Engineer: One residue sets this site apart: an aspartate on a strand, in a neighborhood crowded with arginines. It belongs to RlpA, an endolytic peptidoglycan transglycosylase from Pseudomonadota, and the stretch shown may be only one domain of the protein. The binder is a minibinder of 67 residues.
Target sequence: MSGRRRFLWILLAAPLLAGGCASSPHQADAPVVIASWYGPGFHGRRTASGERFDMNAMTAAHRTLPFGTRVRVRSLETGREVVVRINDRGPARRDRAIDLSRAAARALGMERQGLARVQIWPE
Starting binder: MKLDFEAKEDYREDLEYFGKYIIEEKGISEELVQKFAREFVEKYGKGDTPVSASKLHSYYLDFMAKQ

A model of the two together, with the target as the first chain:
């Protein structure tokens, strides 16, 4: 049992699920982190992956996840979910775990507030 | 705008682009933009580290909060 057992951000030891990660995995067990977003002033600029940042694409920055990783993000405030592809490094602030594109932030309903409490899962 | 110091090409290009944006859209003085850019390059622009839009954005927010 372990396609999700490599979620080391919280050493989860949930013994109840085997099988694939087709459903949202034990989201109640994932840590709550802070997401921010970026876009204006950066559209067309380089990301750390070498890809040009497109604020209209569903992408995000993360400090350590491999580029190309698809990450599910759920807002605790709105209940909405998106899937983003990691293509950049950051954010530089340690009190934030993920920096979303404008499109992803808009889809989560967090664009106006600028920050959101979220849970994230690599897929 | 143009940086008044030398930086690696990717950092110079992106900081000049972003610097123009914040001067025009946020009203930030060129002097303050030069200070920001110099600090960013000093912190992140060493070695082979590629420029990152997310780091540039988040560092800018921290920098402005201290002014």
């Amino acid at each position: 049992m372990s396609g999700r057992r490599r979620f080391l951000w919280i050493l989860l030891a949930a013994p109840l699920l085997a099988g694939g990660c087709a459903s949202s995995p034990h989201q109640a067990d994932a840590p709550v982190v802070i997401a921010s977003w970026y876009g204006p002033g950066f559209h067309g600029r380089r990301t750390a992956s070498g890809e040009r940042f497109d604020m209209n694409a569903m992408t995000a920055a993360h400090r350590t996840l491999p580029f190309g990783t698809r990450v599910r993000v759920r807002s605790l405030e709105t209940g909405r979910e998106v899937v983003v592809r990691i293509n950049d490094r950051g954010p530089a602030r340690r009190d934030r775990a993920i920096d979303l594109s404008r499109a992803a932030a808009r889809a989560l309903g967090m664009e106006r507030q600028g920050l959101a409490r979220v849970q994230i899962w690599p897929e | 705008m143009k940086l008044d110091f030398e930086a690696k090409e990717d950092y110079r290009e992106d900081l000049e682009y972003f610097g123009k944006y914040i001067i025009e859209e946020k009203g930030i003085s060129e002097e303050l933009v030069q200070k920001f850019a110099r600090e960013f390059v000093e912190k992140y622009g060493k070695g082979d580290t590629p420029v990152s839009a997310s780091k540039l954005h988040s560092y800018y927010l921290d920098f402005m909060a201290k002014q």
How does the starting design meet that aspartate, and how far can I trust the answer?

Analyst: The aspartate is the target's Asp99, and the binder's Ser54, on helix 3, hydrogen-bonds to it. Helix 3 also lays Ala53, Leu56 and His57 against the target's Tyr38 and Phe42. Helix 1 brings acids, Asp10, Glu13 and Asp14, to the target's Arg45 and Arg46, and sets Phe18 and Tyr21 by Gly41. As for trust, structures and outcomes here are computed, not measured: every verdict on binding comes from a score predicted for the interface.

Engineer: The first round makes two substitutions, Pro50 to Lys in the loop before helix 3 and Leu61 to Met on that helix. What happens?

Analyst: The pair scores below the starting design, which remains the running best. Both original residues sit at the edge, Pro50 just reaching the target's Ala48 and Leu61 its Arg96. The variant is not placed confidently, so its new contacts can't be read. Lys50 may suffer from adding positive charge near so many arginines, but the round can't separate it from Met61.

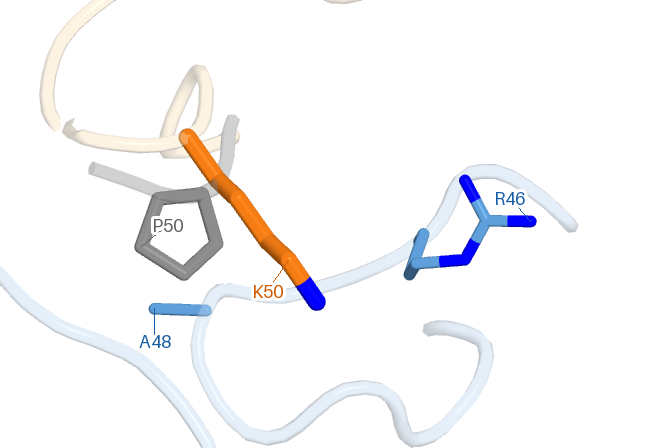
Pro50 to Lys on the binder, old side chain gray and new one orange, with the target's Arg46 and Ala48 in blue. These views use one predicted model apiece and draw its polar contacts as dashes; the description keeps to bonds found in a majority of the models.

Engineer: Next, two helix 3 substitutions together: Ala53 to Gly and Leu56 to Lys. Does the design gain or suffer?

Analyst: It scores below the running best, so neither is kept. Ala53 packs on the target's Tyr38 and Phe42, and its backbone hydrogen-bonds with Arg46 and to Asp88. Leu56 packs on Phe42. The model settles on no reliable pose for the variant. A likely reason is that both changes strip nonpolar surface from around Phe42, though their shares can't be told apart.

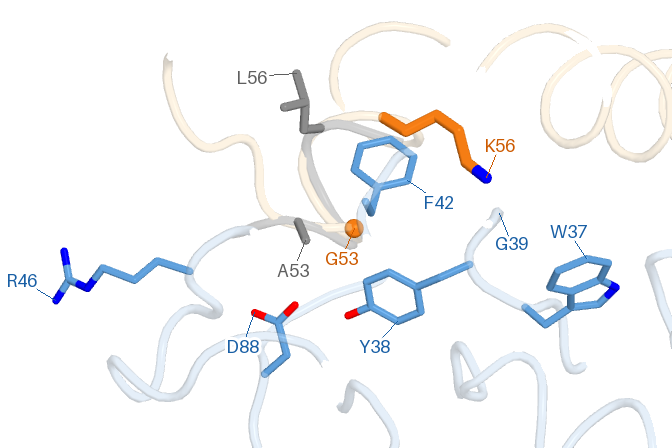
Ala53 to Gly and Leu56 to Lys, with the target's Tyr38, Phe42, Arg46 and Asp88 among the residues drawn.

Engineer: Now helix 1. Asp10 becomes Glu while Glu13 becomes Trp. One keeps its charge and the other gives it up. Which way does the score go?

Analyst: Down: the variant scores below the running best, which stands. Asp10 packs on the target's Arg46, and Glu13 forms a salt bridge with the same arginine. Trp13 is neutral and can't make that bridge, which may be the cost. The new pose is too uncertain to confirm it, and Glu10 could also play a part.

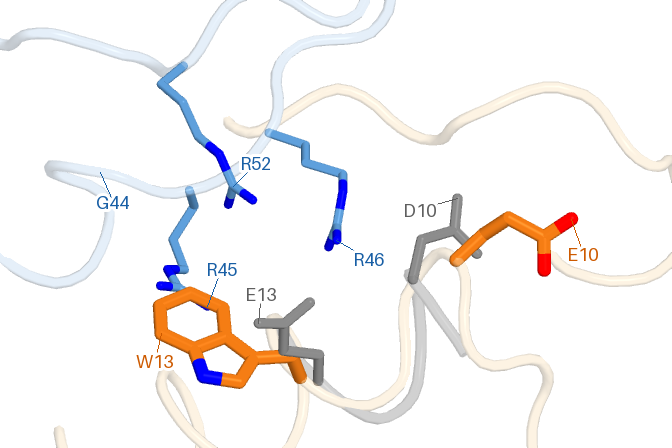
Glu13 to Trp and Asp10 to Glu, laid onto the earlier design's pose, near the target's Arg45, Arg46 and Arg52.

Engineer: Asp10 changes again, this time to Asn, paired with His57 to Arg on helix 3. And the result?

Analyst: This pair also scores below the running best and is dropped. Asp10 lies on the target's Arg46, while His57 packs on Tyr38 and Phe42. No dependable pose comes back. Together the substitutions remove a negative charge and add a positive one facing an arginine-rich surface, a plausible reason for the drop, but not one that can be pinned on either.

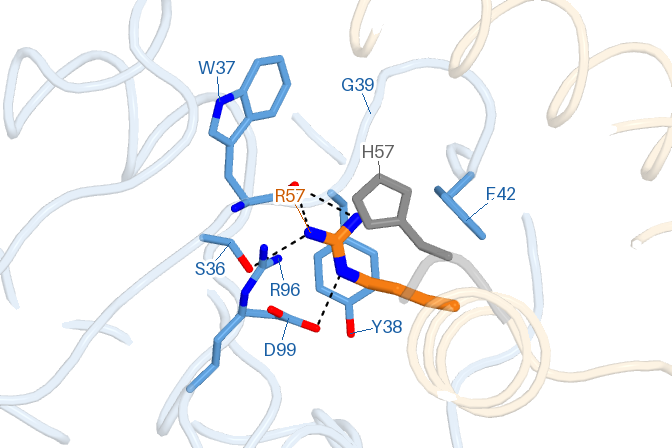
His57 to Arg, with the target's Tyr38, Phe42 and Asp99 among the residues drawn.

Engineer: A single substitution now, at the residue that meets Asp99: Ser54 to Phe. Can an aromatic ring take that place?

Analyst: Not by this prediction; it scores below the running best, and Ser54 stays. The serine packs on the target's Tyr38 and Asp99, its side chain hydrogen-bonds to Asp99, and its backbone hydrogen-bonds to Asp88. Phe54 has no polar group to offer Asp99, which probably hurts. Its own contacts can't be trusted, as the pose is unsure.

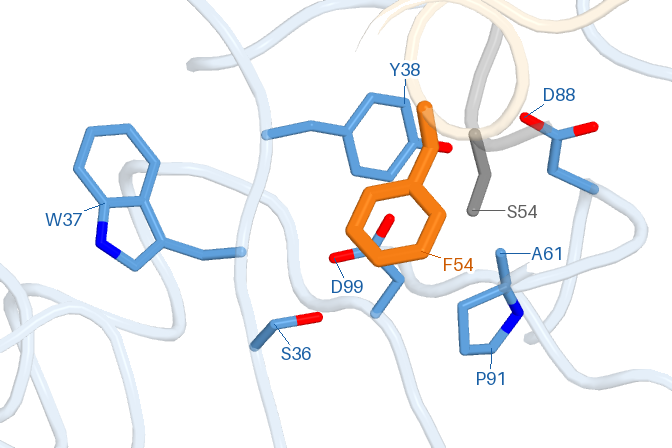
Ser54 to Phe, laid onto the earlier design's pose, beside the target's Tyr38, Asp88 and Asp99.

Engineer: Back to position 53, at the start of helix 3, alone this time: Ala53 to Pro. What does the prediction say?

Analyst: It scores far above the running best and replaces it, so Pro53 is carried forward. Ala53 touches the target's Tyr38 and Phe42; Pro53 keeps both and adds Arg46 and Thr47. There is a price: the backbone hydrogen bonds with Arg46 and to Asp88 go, as do the salt bridges from Glu13 and Asp14 to Arg46. The larger nonpolar side chain, covering more of the target, seems to outweigh them.

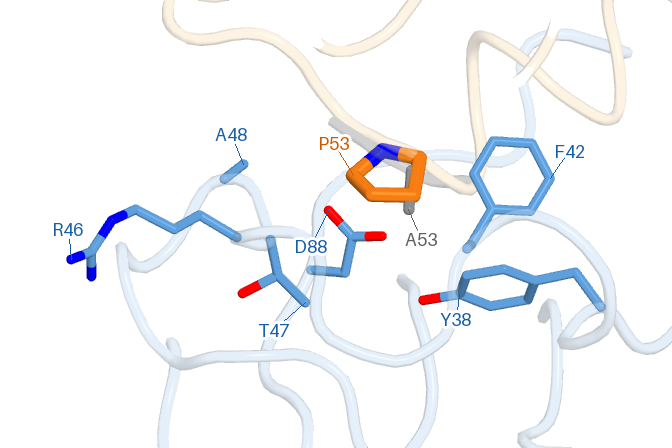
Ala53 to Pro, with the target's Tyr38, Phe42, Arg46 and Thr47 among the residues drawn.

Engineer: With Pro53 in place, Lys55 to Leu is tried on helix 3. Is a nonpolar side chain any better there?

Analyst: No, it scores below the running best, and Lys55 stays. Lysine and leucine both pack on the target's Arg89, Gly90 and Ala92, so the contacts don't explain the drop.

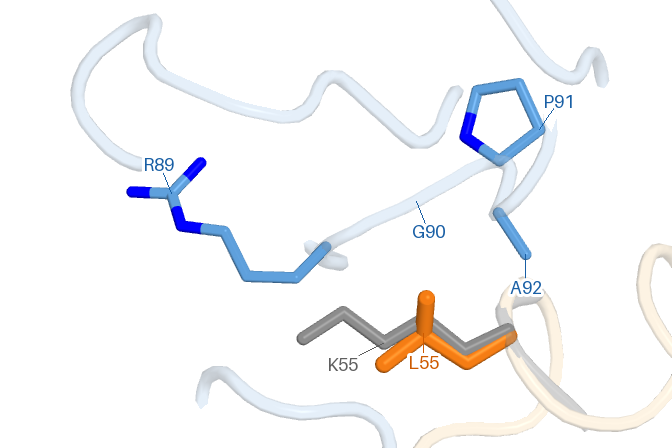
Lys55 to Leu, with the target's Arg89, Gly90, Pro91 and Ala92.

Engineer: Position 55 comes up again, now Lys to Gln, together with Asp14 to Ser on helix 1. The second gives up an acid facing arginines. How does that balance out?

Analyst: The pair scores above the running best, and both substitutions are carried forward. Asp14 loses its salt bridge with the target's Arg45, and Ser14 hardly meets that arginine. Gln55 keeps only Ala92 of the three residues Lys55 packs on. Elsewhere, Val51 gains a backbone-to-backbone hydrogen bond with Ala48, and Ser58 now packs on Arg93. Those gains may account for the rise. Shedding lysine's charge can't be the whole story, since Leu55 sheds it too and scores lower. Which substitution matters more stays open.

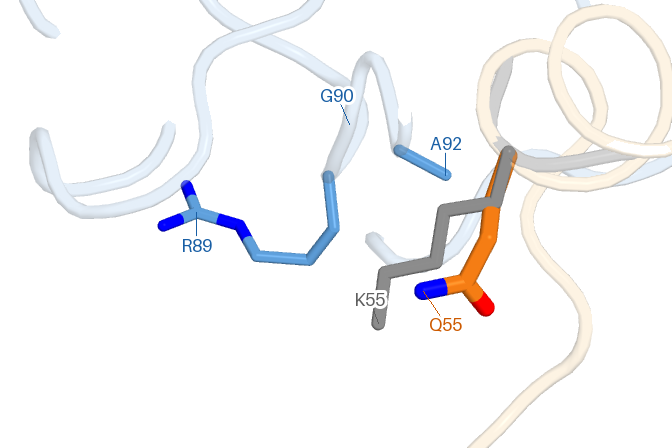
Lys55 to Gln, with the target's Arg89, Gly90 and Ala92.

Engineer: Two trims follow: Val51 to Ala in the loop and Gln55 to Asn on helix 3. Does the interface tolerate them?

Analyst: Poorly: the variant scores far below the running best, which is unchanged. Val51 loses its backbone hydrogen bond with the target's Ala48, and Ala51 has no steady contact at all. Asn55 does gain a side-chain hydrogen bond to the backbone of Ala92, and a few contacts appear around Arg89, Gly90 and Ala92. But Tyr17 and Phe18 both come off Gly41, and Ser52 loses its hydrogen bond to Asp88. The smaller Ala51 may anchor the loop less well, though Asn55 isn't cleared.

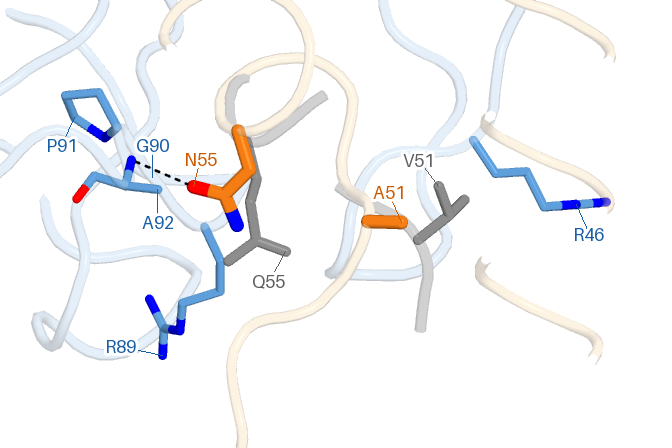
Gln55 to Asn and Val51 to Ala, with the target's Arg46, Arg89, Gly90 and Ala92 among the residues drawn.

Engineer: Phe is too much at position 54. What about the other extreme, Ser54 to Gly, on its own?

Analyst: It scores far below the running best, so the serine remains. Ser54 still packs on the target's Tyr38 and Asp99 and hydrogen-bonds to Asp99 through its side chain. Glycine has no side chain to do either, the likeliest reason for the fall. The variant's pose is not reliable enough to show what replaces those contacts.

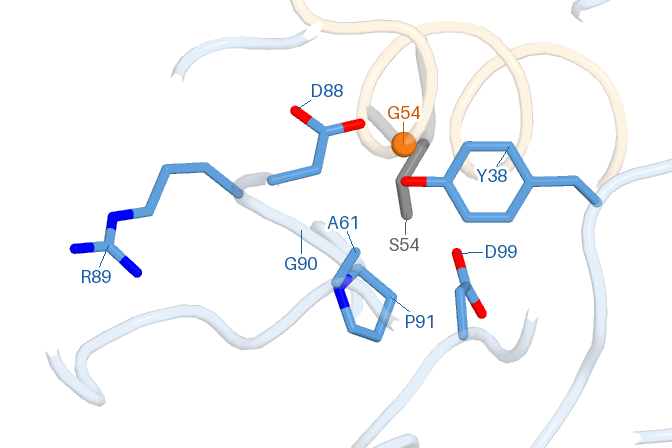
Ser54 to Gly, with the target's Tyr38, Asp88 and Asp99 among the residues drawn.

Engineer: One turn along the helix, Ser58 to Asp adds a negative charge near Arg93. Does the arginine reward it?

Analyst: Apparently not; it scores far below the running best and is set aside. Ser58's side chain hydrogen-bonds to the backbone of the target's Ala92, and the residue packs on Ala92 and Arg93. The model finds no trustworthy pose for Asp58. The spot seems to suit a small, neutral polar group better than a charged one, even with an arginine close by.

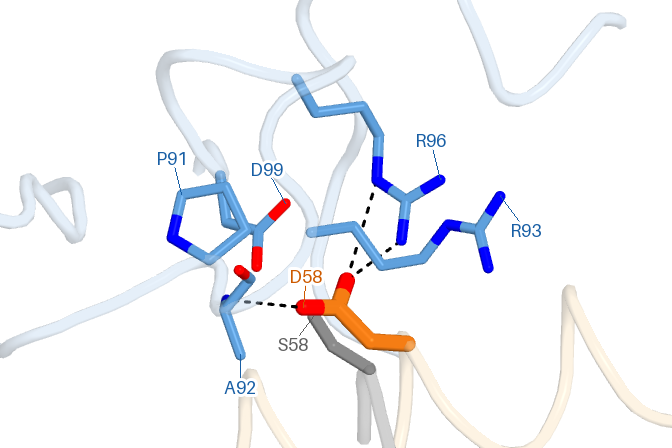
Ser58 to Asp, with the target's Ala92, Arg93 and Asp99 among the residues drawn.

Engineer: A paired round next: Tyr17 to His on helix 1 and Pro53 to Arg on helix 3. Where does it land?

Analyst: Far below the running best, and neither is kept. Tyr17 packs on the target's Gly41 and Arg45 and hydrogen-bonds to the backbone of His43. Pro53 packs on Tyr38, Phe42, Arg46 and Thr47. Arg53 would bring positive charge up to Arg46, a probable source of trouble, but His17 changes a contact residue too, and the uncertain pose doesn't separate them.

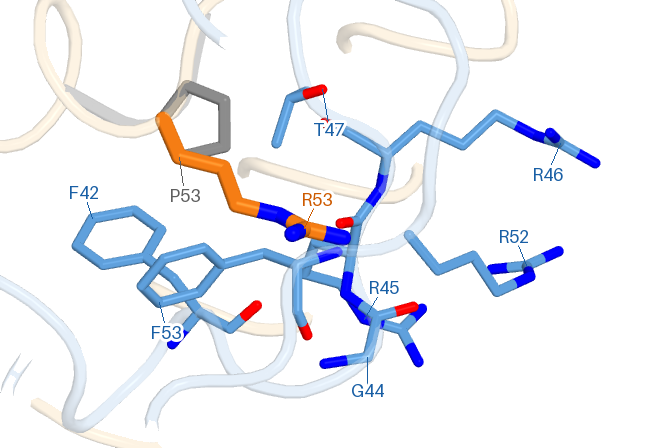
Pro53 to Arg, laid onto the earlier design's pose, near the target's Phe42, Arg45, Arg46 and Thr47.

Engineer: Position 53 again, Pro to Leu, alongside Phe40 to Tyr on helix 2. What do these two do?

Analyst: They score above the running best and become part of it. Leu53 keeps all of Pro53's contacts, adds the target's Arg45 and Phe53, and has a backbone hydrogen bond to Asp88, though Ser52 loses its own bond to Asp88. Position 40 has no steady target contact before or after. The broader nonpolar cover from Leu53 is the likelier reason, but Tyr40 isn't tested alone.

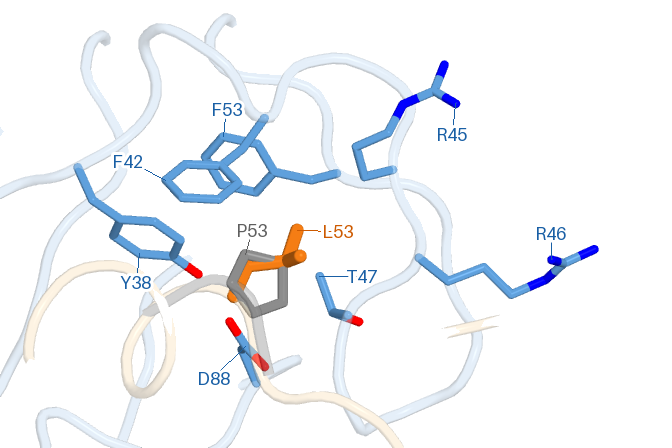
Pro53 to Leu, with the target's Tyr38, Phe42, Arg46, Phe53 and Asp88 among the residues drawn.

Engineer: A fine probe: Tyr21 to Phe on helix 1, which removes only a hydroxyl. Does it register?

Analyst: Barely, if at all: it scores level with the running best, and Tyr21 is retained. Both side chains pack on the target's Pro40 and Gly41. The ring, which both share, probably does the work here.

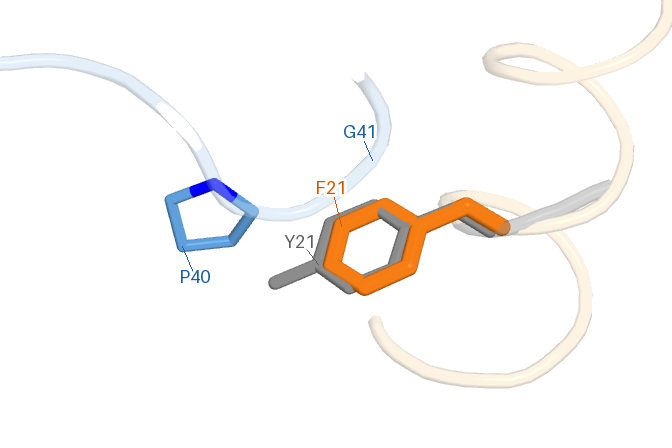
Tyr21 to Phe, with the target's Pro40 and Gly41.

Engineer: Now Glu13 to Gln on helix 1, with Ser54 to Leu on helix 3. What is the outcome?

Analyst: The pair scores far below the running best, and both are dropped. Glu13 now forms salt bridges with the target's Arg45 and Arg52, and neutral Gln13 can't replace them. Ser54 contacts Tyr38, Gly90 and Asp99, and Leu54 lacks the hydroxyl that serves Asp99. Either loss could explain the drop, and the unsure pose doesn't say which dominates.

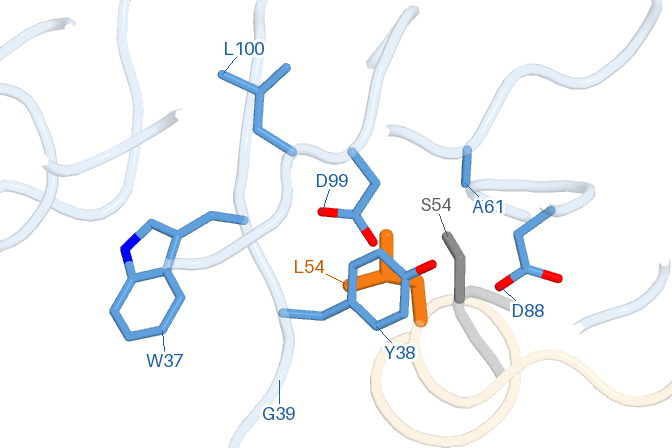
Ser54 to Leu, laid onto the earlier design's pose, beside the target's Tyr38, Asp88 and Asp99.

Engineer: And Ser58 to Arg, paired with Leu61 to Phe, both on helix 3?

Analyst: That scores far below the running best, so both residues stay as they are. Ser58 hydrogen-bonds through its side chain to the backbone of the target's Ala92 and packs on it, while Leu61 has no steady contact. The variant has no dependable pose. A large, positive Arg58 probably fits badly there, though Phe61 may contribute.

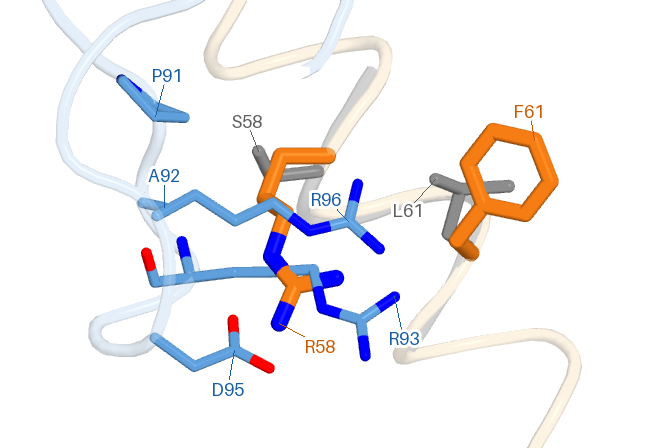
Ser58 to Arg and Leu61 to Phe, laid onto the earlier design's pose, near the target's Ala92, Arg93 and Arg96.

Engineer: Which design comes out on top, then?

Analyst: The one with Leu53 and Tyr40, which also carries Ser14 and Gln55. It scores far above the starting design, and its predicted interface is confident.
Final binder: MKLDFEAKEDYRESLEYFGKYIIEEKGISEELVQKFAREYVEKYGKGDTPVSLSQLHSYYLDFMAKQ

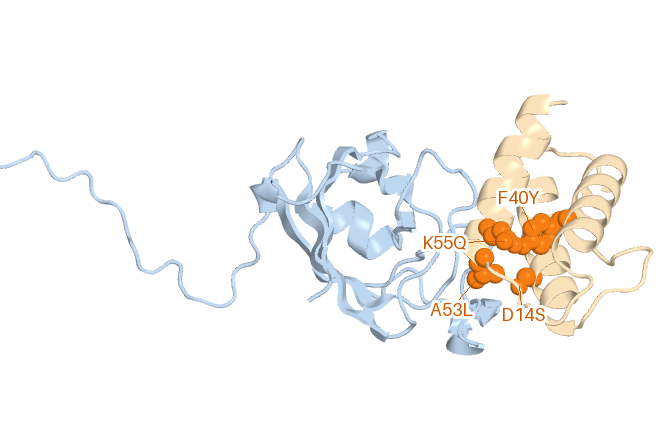
The whole final complex, target pale blue and binder pale orange, with the side chains that differ from the start as orange spheres.

Engineer: What does this target want from a binder?

Analyst: The predictions favor a broad nonpolar side chain at position 53, over the target's Tyr38, Phe42 and Arg46: proline scores above alanine, and leucine, arriving with Tyr40, above proline. Glycine and arginine fare badly there, each in a pair. Position 54 calls for serine, small and able to hydrogen-bond to Asp99; phenylalanine and glycine each fail alone. Position 58 also favors serine, against the backbone of Ala92. Aspartate alone scores far lower, and arginine does so in a pair.

On helix 1, an acid at 13 suits Arg45 and Arg52, though both replacements are tested only in company. Position 21 needs an aromatic ring, with or without the hydroxyl. Leu56 and His57 cover Phe42, and the charged replacements tried there score lower, again in pairs. Keeping Val51 looks prudent, with the same doubt. Position 55 is less clear: glutamine appears in a favorable pair, leucine alone scores lower, and the contacts don't say why.

What to avoid, then, is extra positive charge facing the arginines, and anything at 54 that gives up the bond to Asp99. Whether any of these designs really binds remains unknown.